# Nanobody design review: DUF1700 domain-containing protein

The target is a DUF1700 domain-containing protein from Pediococcus acidilactici.

Target sequence: MHEYIDELKSHLTELTAEEQLDVINFYTEYLADAGIETYAAAVDKLGTPVQLARKVLADYSIKASQTMDDTCAQT

Starting nanobody, numbered sequentially rather than by an antibody scheme: QVQLVESGGGLAQAGGSLRLSCAASGRTASDYSMAWFRQPPGKEREFVAAGSRSSGRTYYADSVKGRFTISRDNAKNTVYLQMNSLKPEDTAVYYCAAAKNLYRILVENADYWGQGTQVTVSS

This is the structural model for those sequences.
């Protein structure tokens, strides 16, 4: 269990310390609430730590304020 | 135990501007990241913008990037949403939200919610 979370954290170095802590706390609670106790079960549910890290970075990247005007045109 | 009070909603013309405010009160309110969500008529509530609790980073939905700006006055525990270039599609009830975990906000799991303020944009 902790190995999964520690490995996930190692792939989040692009995030601020506040962001890393938020992600780690979120998925620690998620896995505990789901009753997932093994690395293999965590991978089955969430993907590998690398895959999950990519999703997390996308969640922040899609919503990060550094964007220029990249939204679809609107009425 | 955080209470959130939104204000600043109302009627605007397309292309116009509005500024929403959300004041957070209660013990430890300063520890919370704050965000705006909206619920358009007949649709599910959707993320609009969030600000970090300490780093000054801001986050926006694609549909509002470049038009809306979130800011925070940490001394007052108040977050603002400056809405420019308003479109009829921006019509919604806007909700203030707070959580200690910003990532939870980004995946729509806030700890506290305000009552909502109506924004109506007419053409």
């Amino acid at each position: 269990m902790h190995e999964y979370i520690d490995e996930l954290k190692s792939h989040l170095t692009e995030l601020t310390a506040e962001e890393q802590l938020d992600v780690i706390n979120f998925y620690t609670e998620y896995l505990a609430d789901a009753g997932i106790e093994t690395y293999a079960a965590a991978v089955d549910k969430l993907g590998t730590p690398v895959q999950l890290a990519r999703k997390v970075l996308a969640d922040y990247s899609i919503k990060a304020s550094q964007t220029m005007d990249d939204t679809c045109a609107q009425t | 135990q955080v209470q959130l009070v939104e204000s600043g909603g109302g009627l605007a013309q397309a292309g116009g501007s509005l500024r929403l405010s959300c004041a957070a009160s209660g013990r430890t309110a300063s520890d919370y990241s704050m965000a705006w969500f909206r619920q358009p008529p007949g649709k599910e509530r959707e993320f609009v913008a969030a600000g970090s609790r300490s780093s000054g980073r801001t986050y926006y939905a694609d549909s509002v990037k470049g038009r809306f700006t979130i800011s925070r006055d940490n001394a007052k525990n108040t977050v603002y949403l400056q809405m420019n270039s308003l479109k009829p599609e921006d019509t919604a009830v806007y909700y203030c939200a707070a959580a200690k975990n910003l990532y939870r906000i980004l995946v729509e799991n806030a700890d506290y919610w305000g009552q909502g303020t109506q924004v109506t944009v007419s053409s």

Every structure and outcome here is a computed prediction, with nothing measured in a lab.

## Step 1

The swaps are Ser52Arg + Arg57Val + Leu102Val + Tyr103Phe. In the binder's CDR2 loop, Ser52 grazes target Glu18 and Arg57 forms a salt bridge with target Glu19. In CDR3, the Leu102 backbone hydrogen-bonds to target Asp22, while Tyr103 nestles among target Asp22, Val23, Phe26, Val56 and Tyr60 and hydrogen-bonds to Tyr27 and Asp59.

The result is a large predicted loss, so the starting design remains the running best. The variant cannot be placed reliably. Removing both a salt bridge and the tyrosine hydroxyl is a plausible cause.

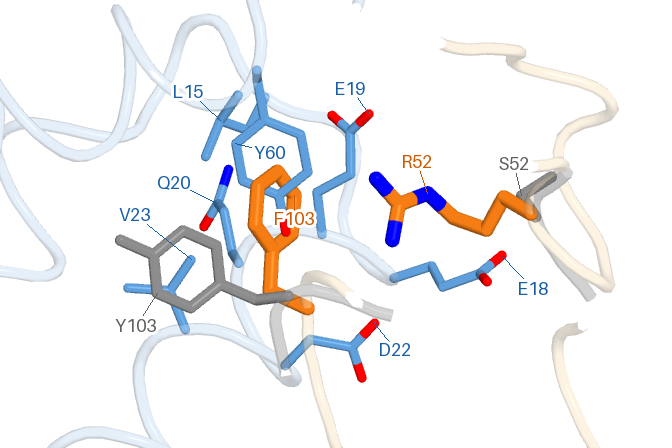
Tyr103Phe and Ser52Arg overlaid on the earlier pose, with old side chains gray, new ones orange and target residues, including Glu18, Asp22 and Tyr60, blue. Only one of the repeated predictions is pictured each time, with dashes for its possible hydrogen bonds; the text counts only contacts that most of the models share.

## Step 2

Asn101Ser + Val107Leu + Asn109Met + Asp111Leu changes CDR3. Asn101 hydrogen-bonds to the backbone of target Asp22, Val107 rests on target Phe26, Asn109 skims that ring, and Asp111 has no stable contact.

This design is predicted to bind better and becomes the running best. Ser101 touches target Asp22 without the hydrogen bond, Leu111 stays off the interface, and Leu107 and Met109 both lie against target Phe26. Fuller nonpolar cover of that ring may explain the gain, though no swap is isolated.

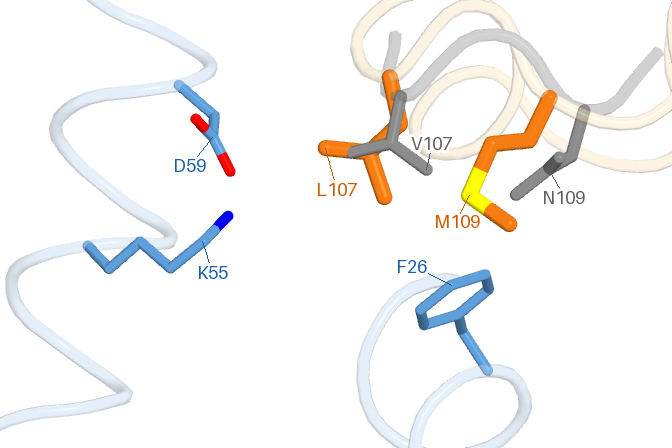
Val107Leu and Asn109Met with target Phe26, Lys55 and Asp59.

## Step 3

Next comes Arg104Gly + Leu106Ile. Binder Arg104 lies along target Phe26 and pairs with Glu29, while Leu106 contacts target Tyr60 and Lys63.

The pair is expected to hurt badly. Ile106 keeps the same partners, but Gly104 hardly reaches target Phe26, and binder Arg53 releases target Glu18. Glycine offers neither arginine's charge nor its long nonpolar stem, which probably contributes.

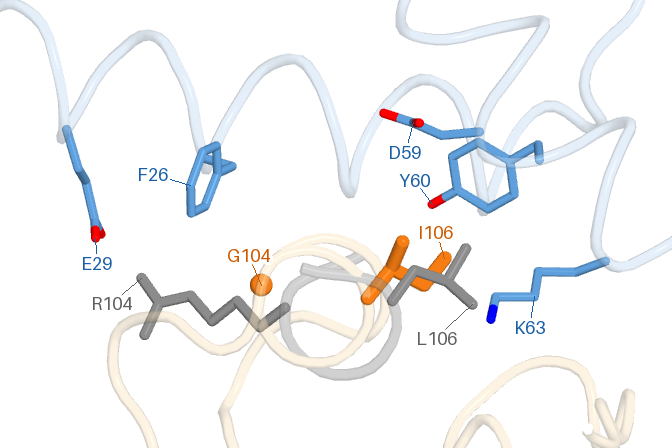
Leu106Ile and Arg104Gly with target Phe26, Glu29, Tyr60 and Lys63.

## Step 4

Ser54Gly + Glu108Gly alters both loops. Ser54 hydrogen-bonds to target Glu18 through backbone and side chain, and Glu108 forms a salt bridge with target Lys63.

A predicted loss follows. Gly54 keeps only the backbone bond, Gly108 has no lasting contact, and binder Ser55 lets go of target Thr16 and Glu18. The likely cost is that nothing replaces these contacts in this background.

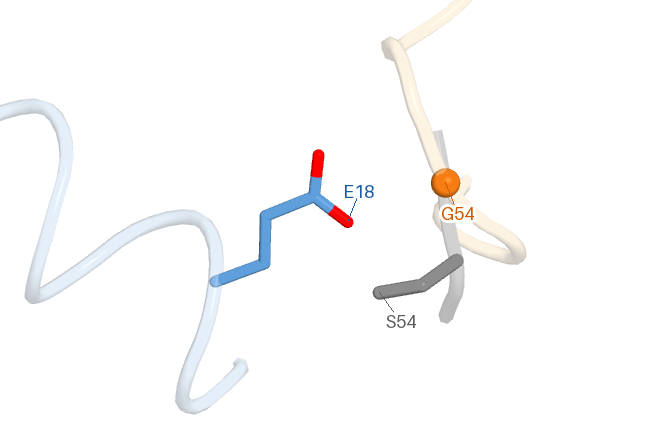
Ser54Gly beside target Glu18.

## Step 5

The swaps are Thr28Ser + Leu102Val. Thr28, in CDR1, has no regular target partner, and Leu102 bonds through its backbone to target Asp22.

The variant is predicted to bind far worse. The binder shifts, leaving Val102 just brushing target Asp59 and Ser28 still free. Binder Arg53 loses target Glu18, and framework Phe47 loses target Lys63. Valine branches close to the backbone and may bend CDR3 unfavorably among these particular neighbors.

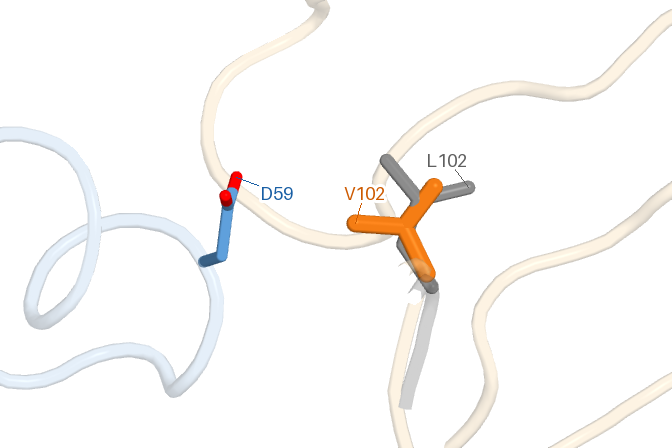
Leu102Val near target Asp59, with the old binder laid onto the new pose.

## Step 6

Thr28Ser + Ser54Gly + Leu102Val + Ile105Leu combines three earlier swaps with a new one. Ser54 bonds to target Glu18 and Leu102 to target Asp22, while Thr28 and Ile105 make no consistent contact.

The combination brings a predicted gain and is the new running best. Gly54 and Val102 only graze their partners, and Ser28 and Leu105 stay free. Binder Arg53 releases target Glu18, but the hydroxyls of binder Ser52 and Ser55 now bond to it. That rearrangement may drive the gain, though the contacts do not show why Val102 is now tolerated. A swap's effect evidently can depend on its company.

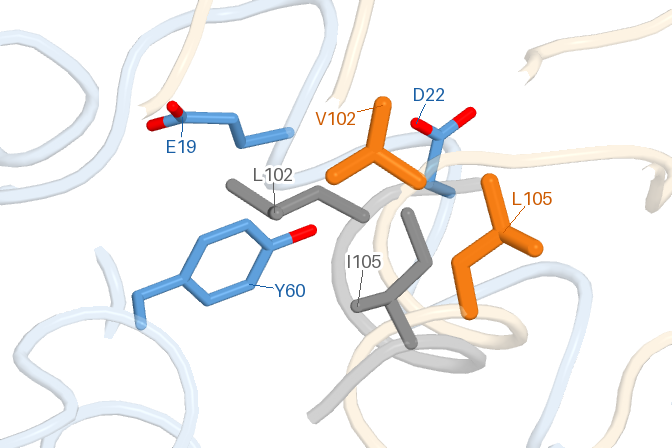
Leu102Val and Ile105Leu with target Glu19, Asp22 and Tyr60.

## Step 7

This step makes Ser55Gly + Tyr103Leu. Ser55 holds target Glu18 by backbone and hydroxyl. Tyr103 sits between target helices, bonded to their Tyr27 and Asp59.

The predicted loss is large. In a shifted pose, Gly55 disengages and Leu103 retains only target Val23, Phe26 and Tyr60, although binder Arg53 gains a salt bridge to target Asp22. Leucine cannot supply tyrosine's side-chain hydrogen bonds and probably underfills the site.

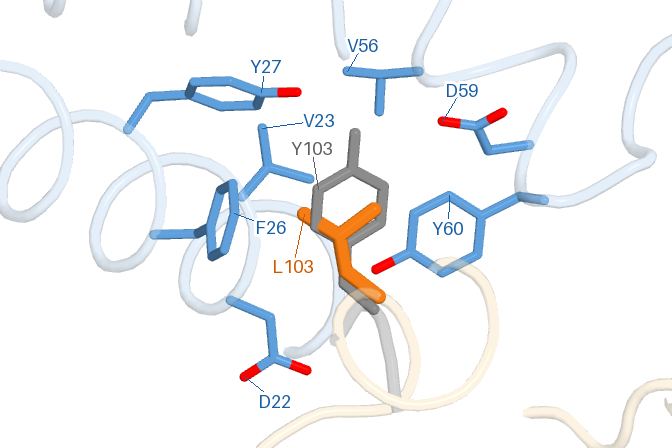
Tyr103Leu among target Val23, Phe26, Tyr27, Asp59 and Tyr60.

## Step 8

Lys100His + Tyr103Asn stays within CDR3. Lys100 is at the edge of contact with target Glu29, while the Tyr103 ring meets target Val23, Phe26, Val56 and Tyr60.

Binding is predicted to be much worse, and no dependable pose emerges. Asparagine can form hydrogen bonds, but it is probably too short and polar for this pocket.

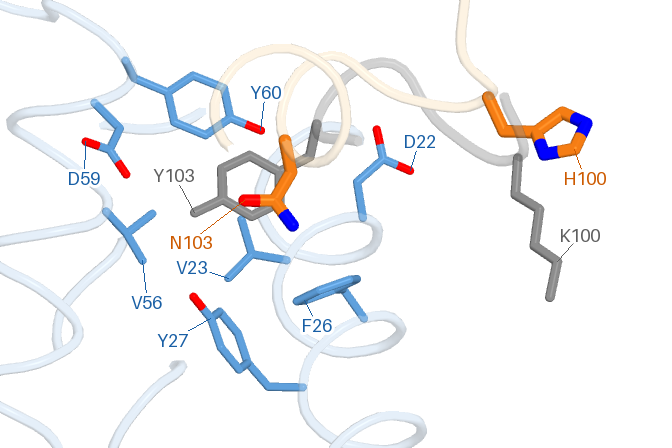
Tyr103Asn and Lys100His with target Phe26, Tyr27, Asp59 and Tyr60.

## Step 9

The swaps are Gly54Tyr + Ser55Asp + Arg57Lys + Arg104Leu. Gly54 skims target Glu18 and Ser55 bonds to it. Arg57 and Arg104 pair with target Glu19 and Glu29, respectively.

Together they are expected to hurt severely, and the binder's position becomes uncertain. Placing an aspartate near target Glu18 while removing the positive partner of Glu29 likely suits this acidic surface poorly.

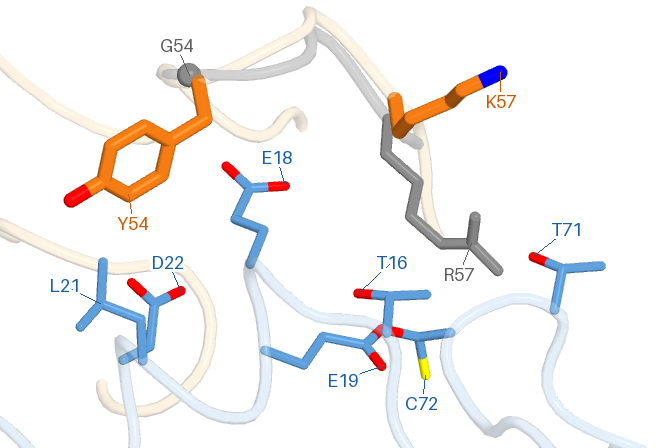
Arg57Lys and Gly54Tyr overlaid on the earlier pose, near target Thr16, Glu18 and Glu19.

## Step 10

Ser55Asn + Leu106Ile replaces the serine bonded twice to target Glu18 and the leucine resting on target Tyr60.

This design is predicted to bind worse. Ile106 keeps target Tyr60 and adds Asp59, whereas Asn55 finds no stable partner. The longer amide may not fit the geometry that lets serine hold the carboxylate.

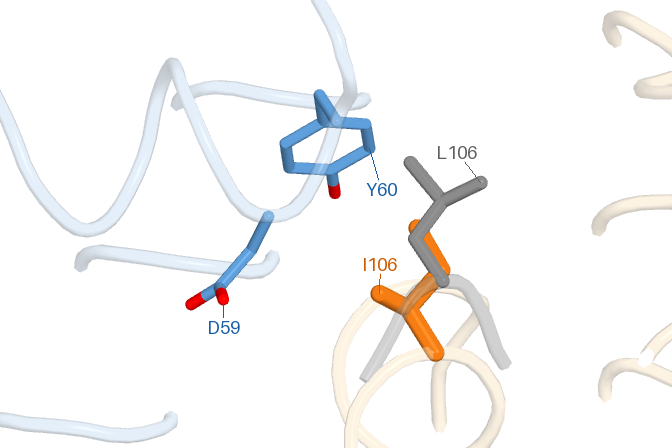
Leu106Ile with target Asp59 and Tyr60.

## Step 11

Arg53Ser + Glu108Gly changes two binder residues that have no sustained target contact in the running best.

The pair is expected to help and is carried forward as the running best. Neither new residue engages the target, so the contacts do not explain the gain. Unlike in step 4, Glu108 has no salt bridge to give up.

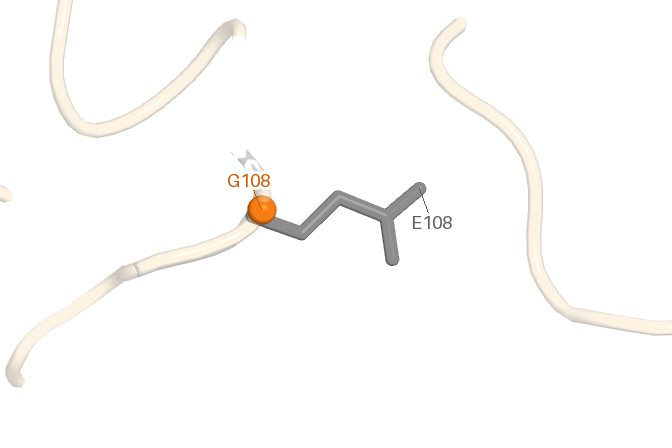
Glu108Gly, with no target residue close enough to draw.

## Step 12

Next is Ser55Lys + Arg57Lys + Ser101Asp + Arg104Asp. Ser55 bonds to target Glu18, Arg57 contacts target Thr16 and Glu19, Ser101 touches target Asp22, and Arg104 spans target Phe26 and Glu29.

A large predicted loss results, with no trustworthy pose. Charge repulsion is a reasonable suspect, since the new aspartates would face target Asp22 and Glu29.

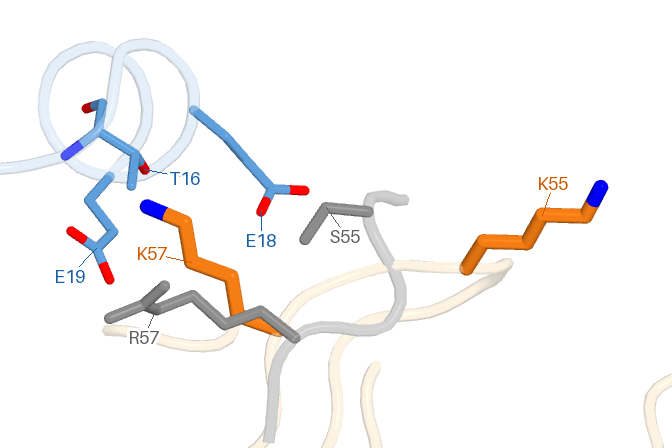
Arg57Lys and Ser55Lys overlaid on the earlier pose, beside target Thr16, Glu18 and Glu19.

## Step 13

The swaps are Tyr59Phe + Ser101Ala + Leu106Pro + Leu107Ile. Binder Tyr59 hydrogen-bonds to target Glu19 and leans on target Tyr60. Ser101, Leu106 and Leu107 touch target Asp22, Tyr60 and Phe26, respectively.

The variant is predicted to bind far worse, and its contacts cannot be assigned. Phenylalanine lacks the hydroxyl for target Glu19, and proline may distort CDR3.

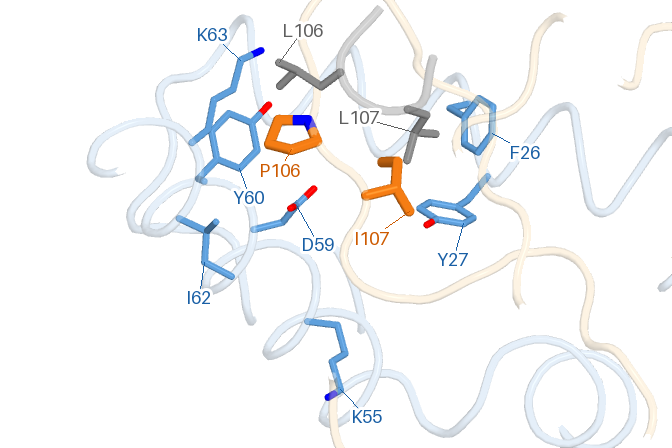
Leu106Pro and Leu107Ile with target Phe26, Asp59, Tyr60 and Lys63.

## Step 14

Ser52Glu + Ser55Asn + Tyr59Phe + Arg104Met involves both loops. The two serines bond to target Glu18 and Tyr59 to target Glu19, while Arg104 pairs with target Glu29.

This set is expected to hurt greatly. The binder adopts a different pose, with Met104 against target Asp22, Val23 and Phe26, Phe59 grazing target Asp69, and Glu52 and Asn55 unengaged. The lost bonds to the three glutamates probably help set the original orientation.

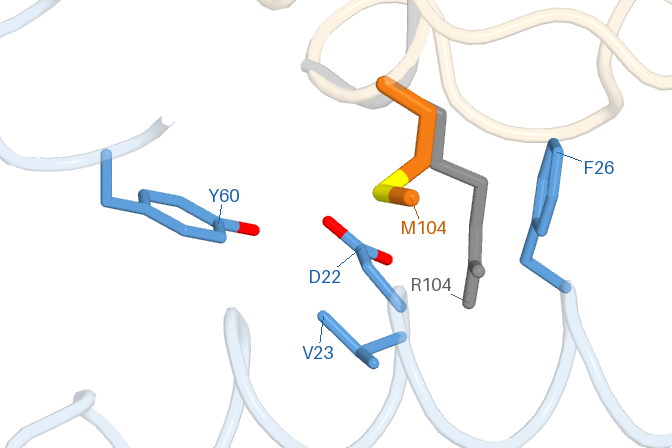
Arg104Met near target Asp22, Val23 and Phe26, with the old binder laid onto the new pose.

## Step 15

Gly54Ser + Ser101Asn + Val102Leu + Leu107Val restores four starting residues. Gly54 brushes target Glu18, Ser101 and, faintly, Val102 touch target Asp22, and Leu107 covers target Phe26.

The outcome is a large predicted loss. Ser54 and Asn101 regain hydrogen bonds to target Glu18 and Asp22, but the pose moves, and binder Ser52 and Ser55 lose theirs. Leu102 and Val107 make only glancing contacts. The original residues seem to fit poorly with the other swaps now in place.

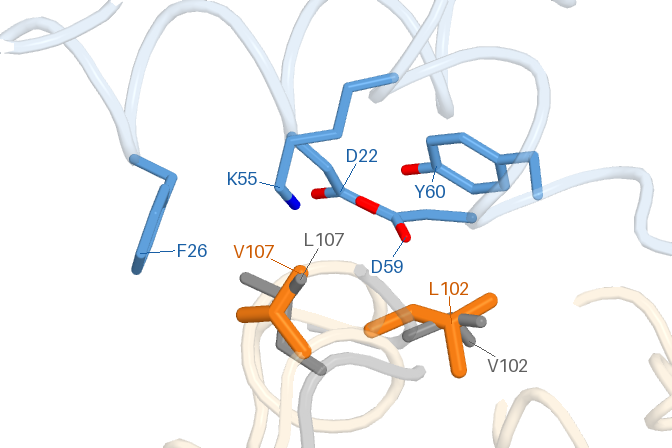
Leu107Val and Val102Leu with target Asp22, Phe26, Asp59 and Tyr60.

## Step 16

This step makes Gly54Ala + Tyr59Phe + Tyr103Phe + Leu106Arg. Gly54 skims target Glu18, and Leu106 rests on target Tyr60. Tyr59 bonds to target Glu19, and Tyr103 to target Tyr27 and Asp59.

Predicted binding is much worse, without a credible pose. Both tyrosine hydroxyls disappear and a charge enters a nonpolar contact, any of which could be responsible.

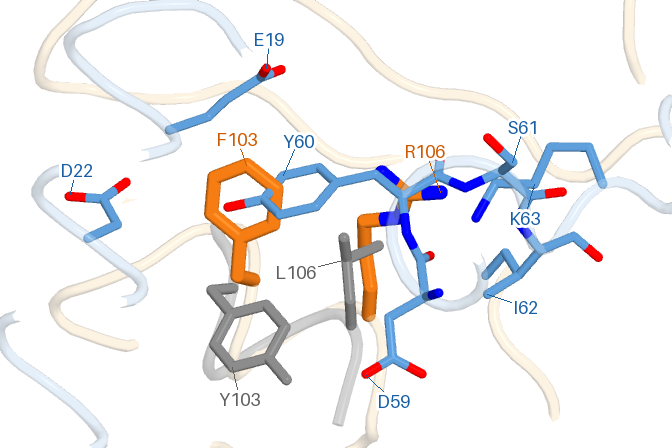
Tyr103Phe and Leu106Arg overlaid on the earlier pose, near target Asp59, Tyr60 and Lys63.

## Step 17

The swaps are Ser101Glu + Tyr103His + Leu106Tyr + Leu107Met. Ser101 touches target Asp22, Tyr103 occupies the pocket between helices, and the leucines meet target Tyr60 and Phe26.

They bring a large predicted loss and leave the placement unresolved. Glu101 may be repelled by target Asp22, and histidine probably lacks tyrosine's reach.

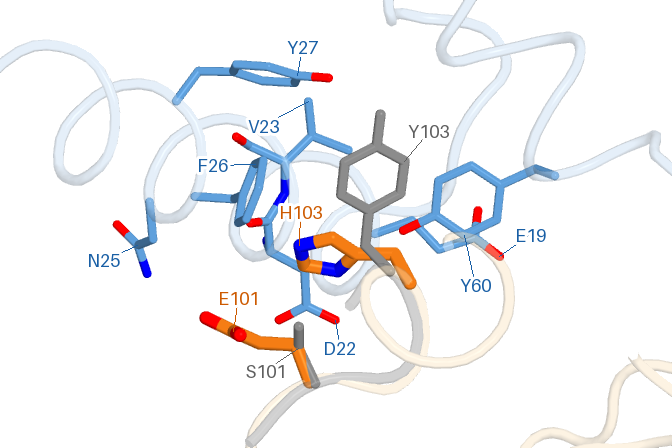
Tyr103His and Ser101Glu overlaid on the earlier pose, with target Asp22, Phe26, Tyr27 and Tyr60.

## Step 18

Arg104Ala + Leu107Ile changes two residues lying against target Phe26. Arg104 also pairs with target Glu29.

The design is predicted to bind far worse. Both new residues still contact the ring, Ile107 also reaches target Asp59, and binder Ser101 and Val102 gain hydrogen bonds to target Asp22. These additions apparently cannot offset the missing salt bridge, though isoleucine's shape may also matter.

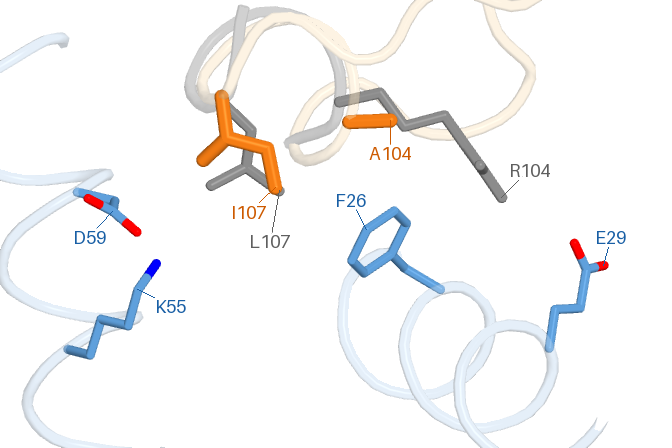
Leu107Ile and Arg104Ala with target Phe26, Glu29, Lys55 and Asp59.

## Step 19

The swaps are Arg57Tyr + Tyr103Thr + Leu106Phe + Leu107Ser. Arg57 pairs with target Glu19, Tyr103 bonds to target Tyr27 and Asp59, and the leucines cover target Tyr60 and Phe26.

The set is expected to hurt badly, and no reliable complex is modelled. A salt bridge is removed, and the small, polar Thr103 and Ser107 probably leave nonpolar target surface uncovered.

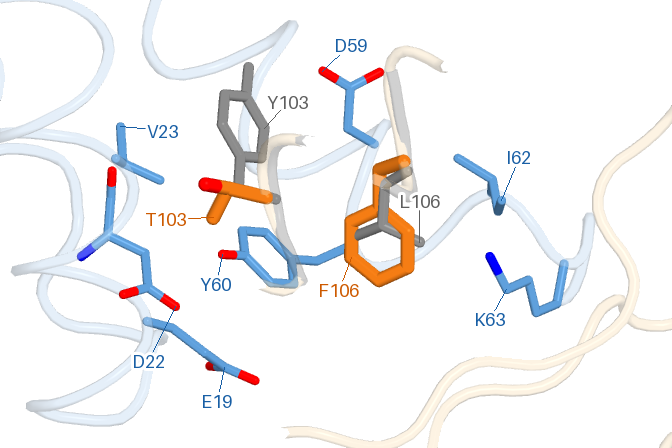
Tyr103Thr and Leu106Phe overlaid on the earlier pose, near target Val23, Asp59, Tyr60 and Lys63.

## The overall best design

The design from step 11 is the overall best and is predicted to bind far better than the start, with a confidently modelled interface. It carries the swaps of steps 2, 6 and 11: Thr28Ser + Arg53Ser + Ser54Gly + Asn101Ser + Leu102Val + Ile105Leu + Val107Leu + Glu108Gly + Asn109Met + Asp111Leu.

Final sequence: QVQLVESGGGLAQAGGSLRLSCAASGRSASDYSMAWFRQPPGKEREFVAAGSSGSGRTYYADSVKGRFTISRDNAKNTVYLQMNSLKPEDTAVYYCAAAKSVYRLLLGMALYWGQGTQVTVSS

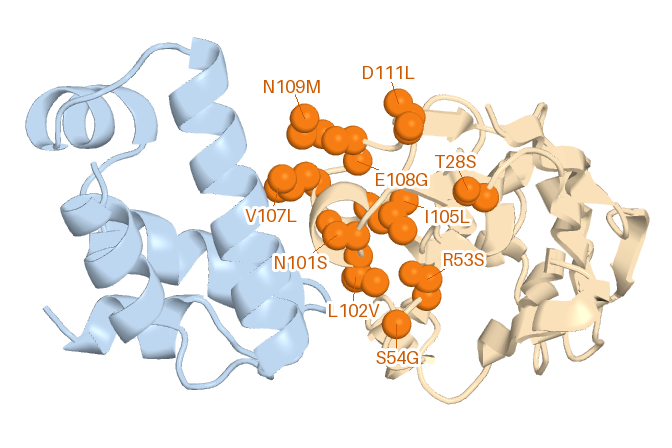
The final complex, with the target pale blue, the binder pale orange and side chains that differ from the start as orange spheres.

## What this target wants from a binder

The predictions favor an aromatic and aliphatic core bordered by partners for the target's glutamates. Every step changes several residues, so preferences at single positions are inferences.

In CDR3, they favor Tyr103, whose ring sits between the target helices while its hydroxyl reaches target Tyr27 and Asp59. Arg104 supplies both a stem against target Phe26 and a charge for Glu29. Every variant replacing either binder residue shows a large predicted loss. Nonpolar Leu107 and Met109 cover target Phe26, Leu106 meets target Tyr60, and small, neutral Ser101 suits target Asp22.

In CDR2, they favor small hydrogen-bond donors, Ser52 and Ser55, for target Glu18, with the charge of Arg57 and the hydroxyl of Tyr59 for target Glu19. Framework Phe47 and Lys65 add contact with target Lys63.

The predictions disfavor designs that put acidic residues at binder positions 52, 55, 101 or 104, strip the tyrosine hydroxyls, or replace Leu106 or Leu107, even with isoleucine. Preferences at positions 54, 102 and 108 appear to depend on the surrounding sequence, so swaps there are best judged in combination.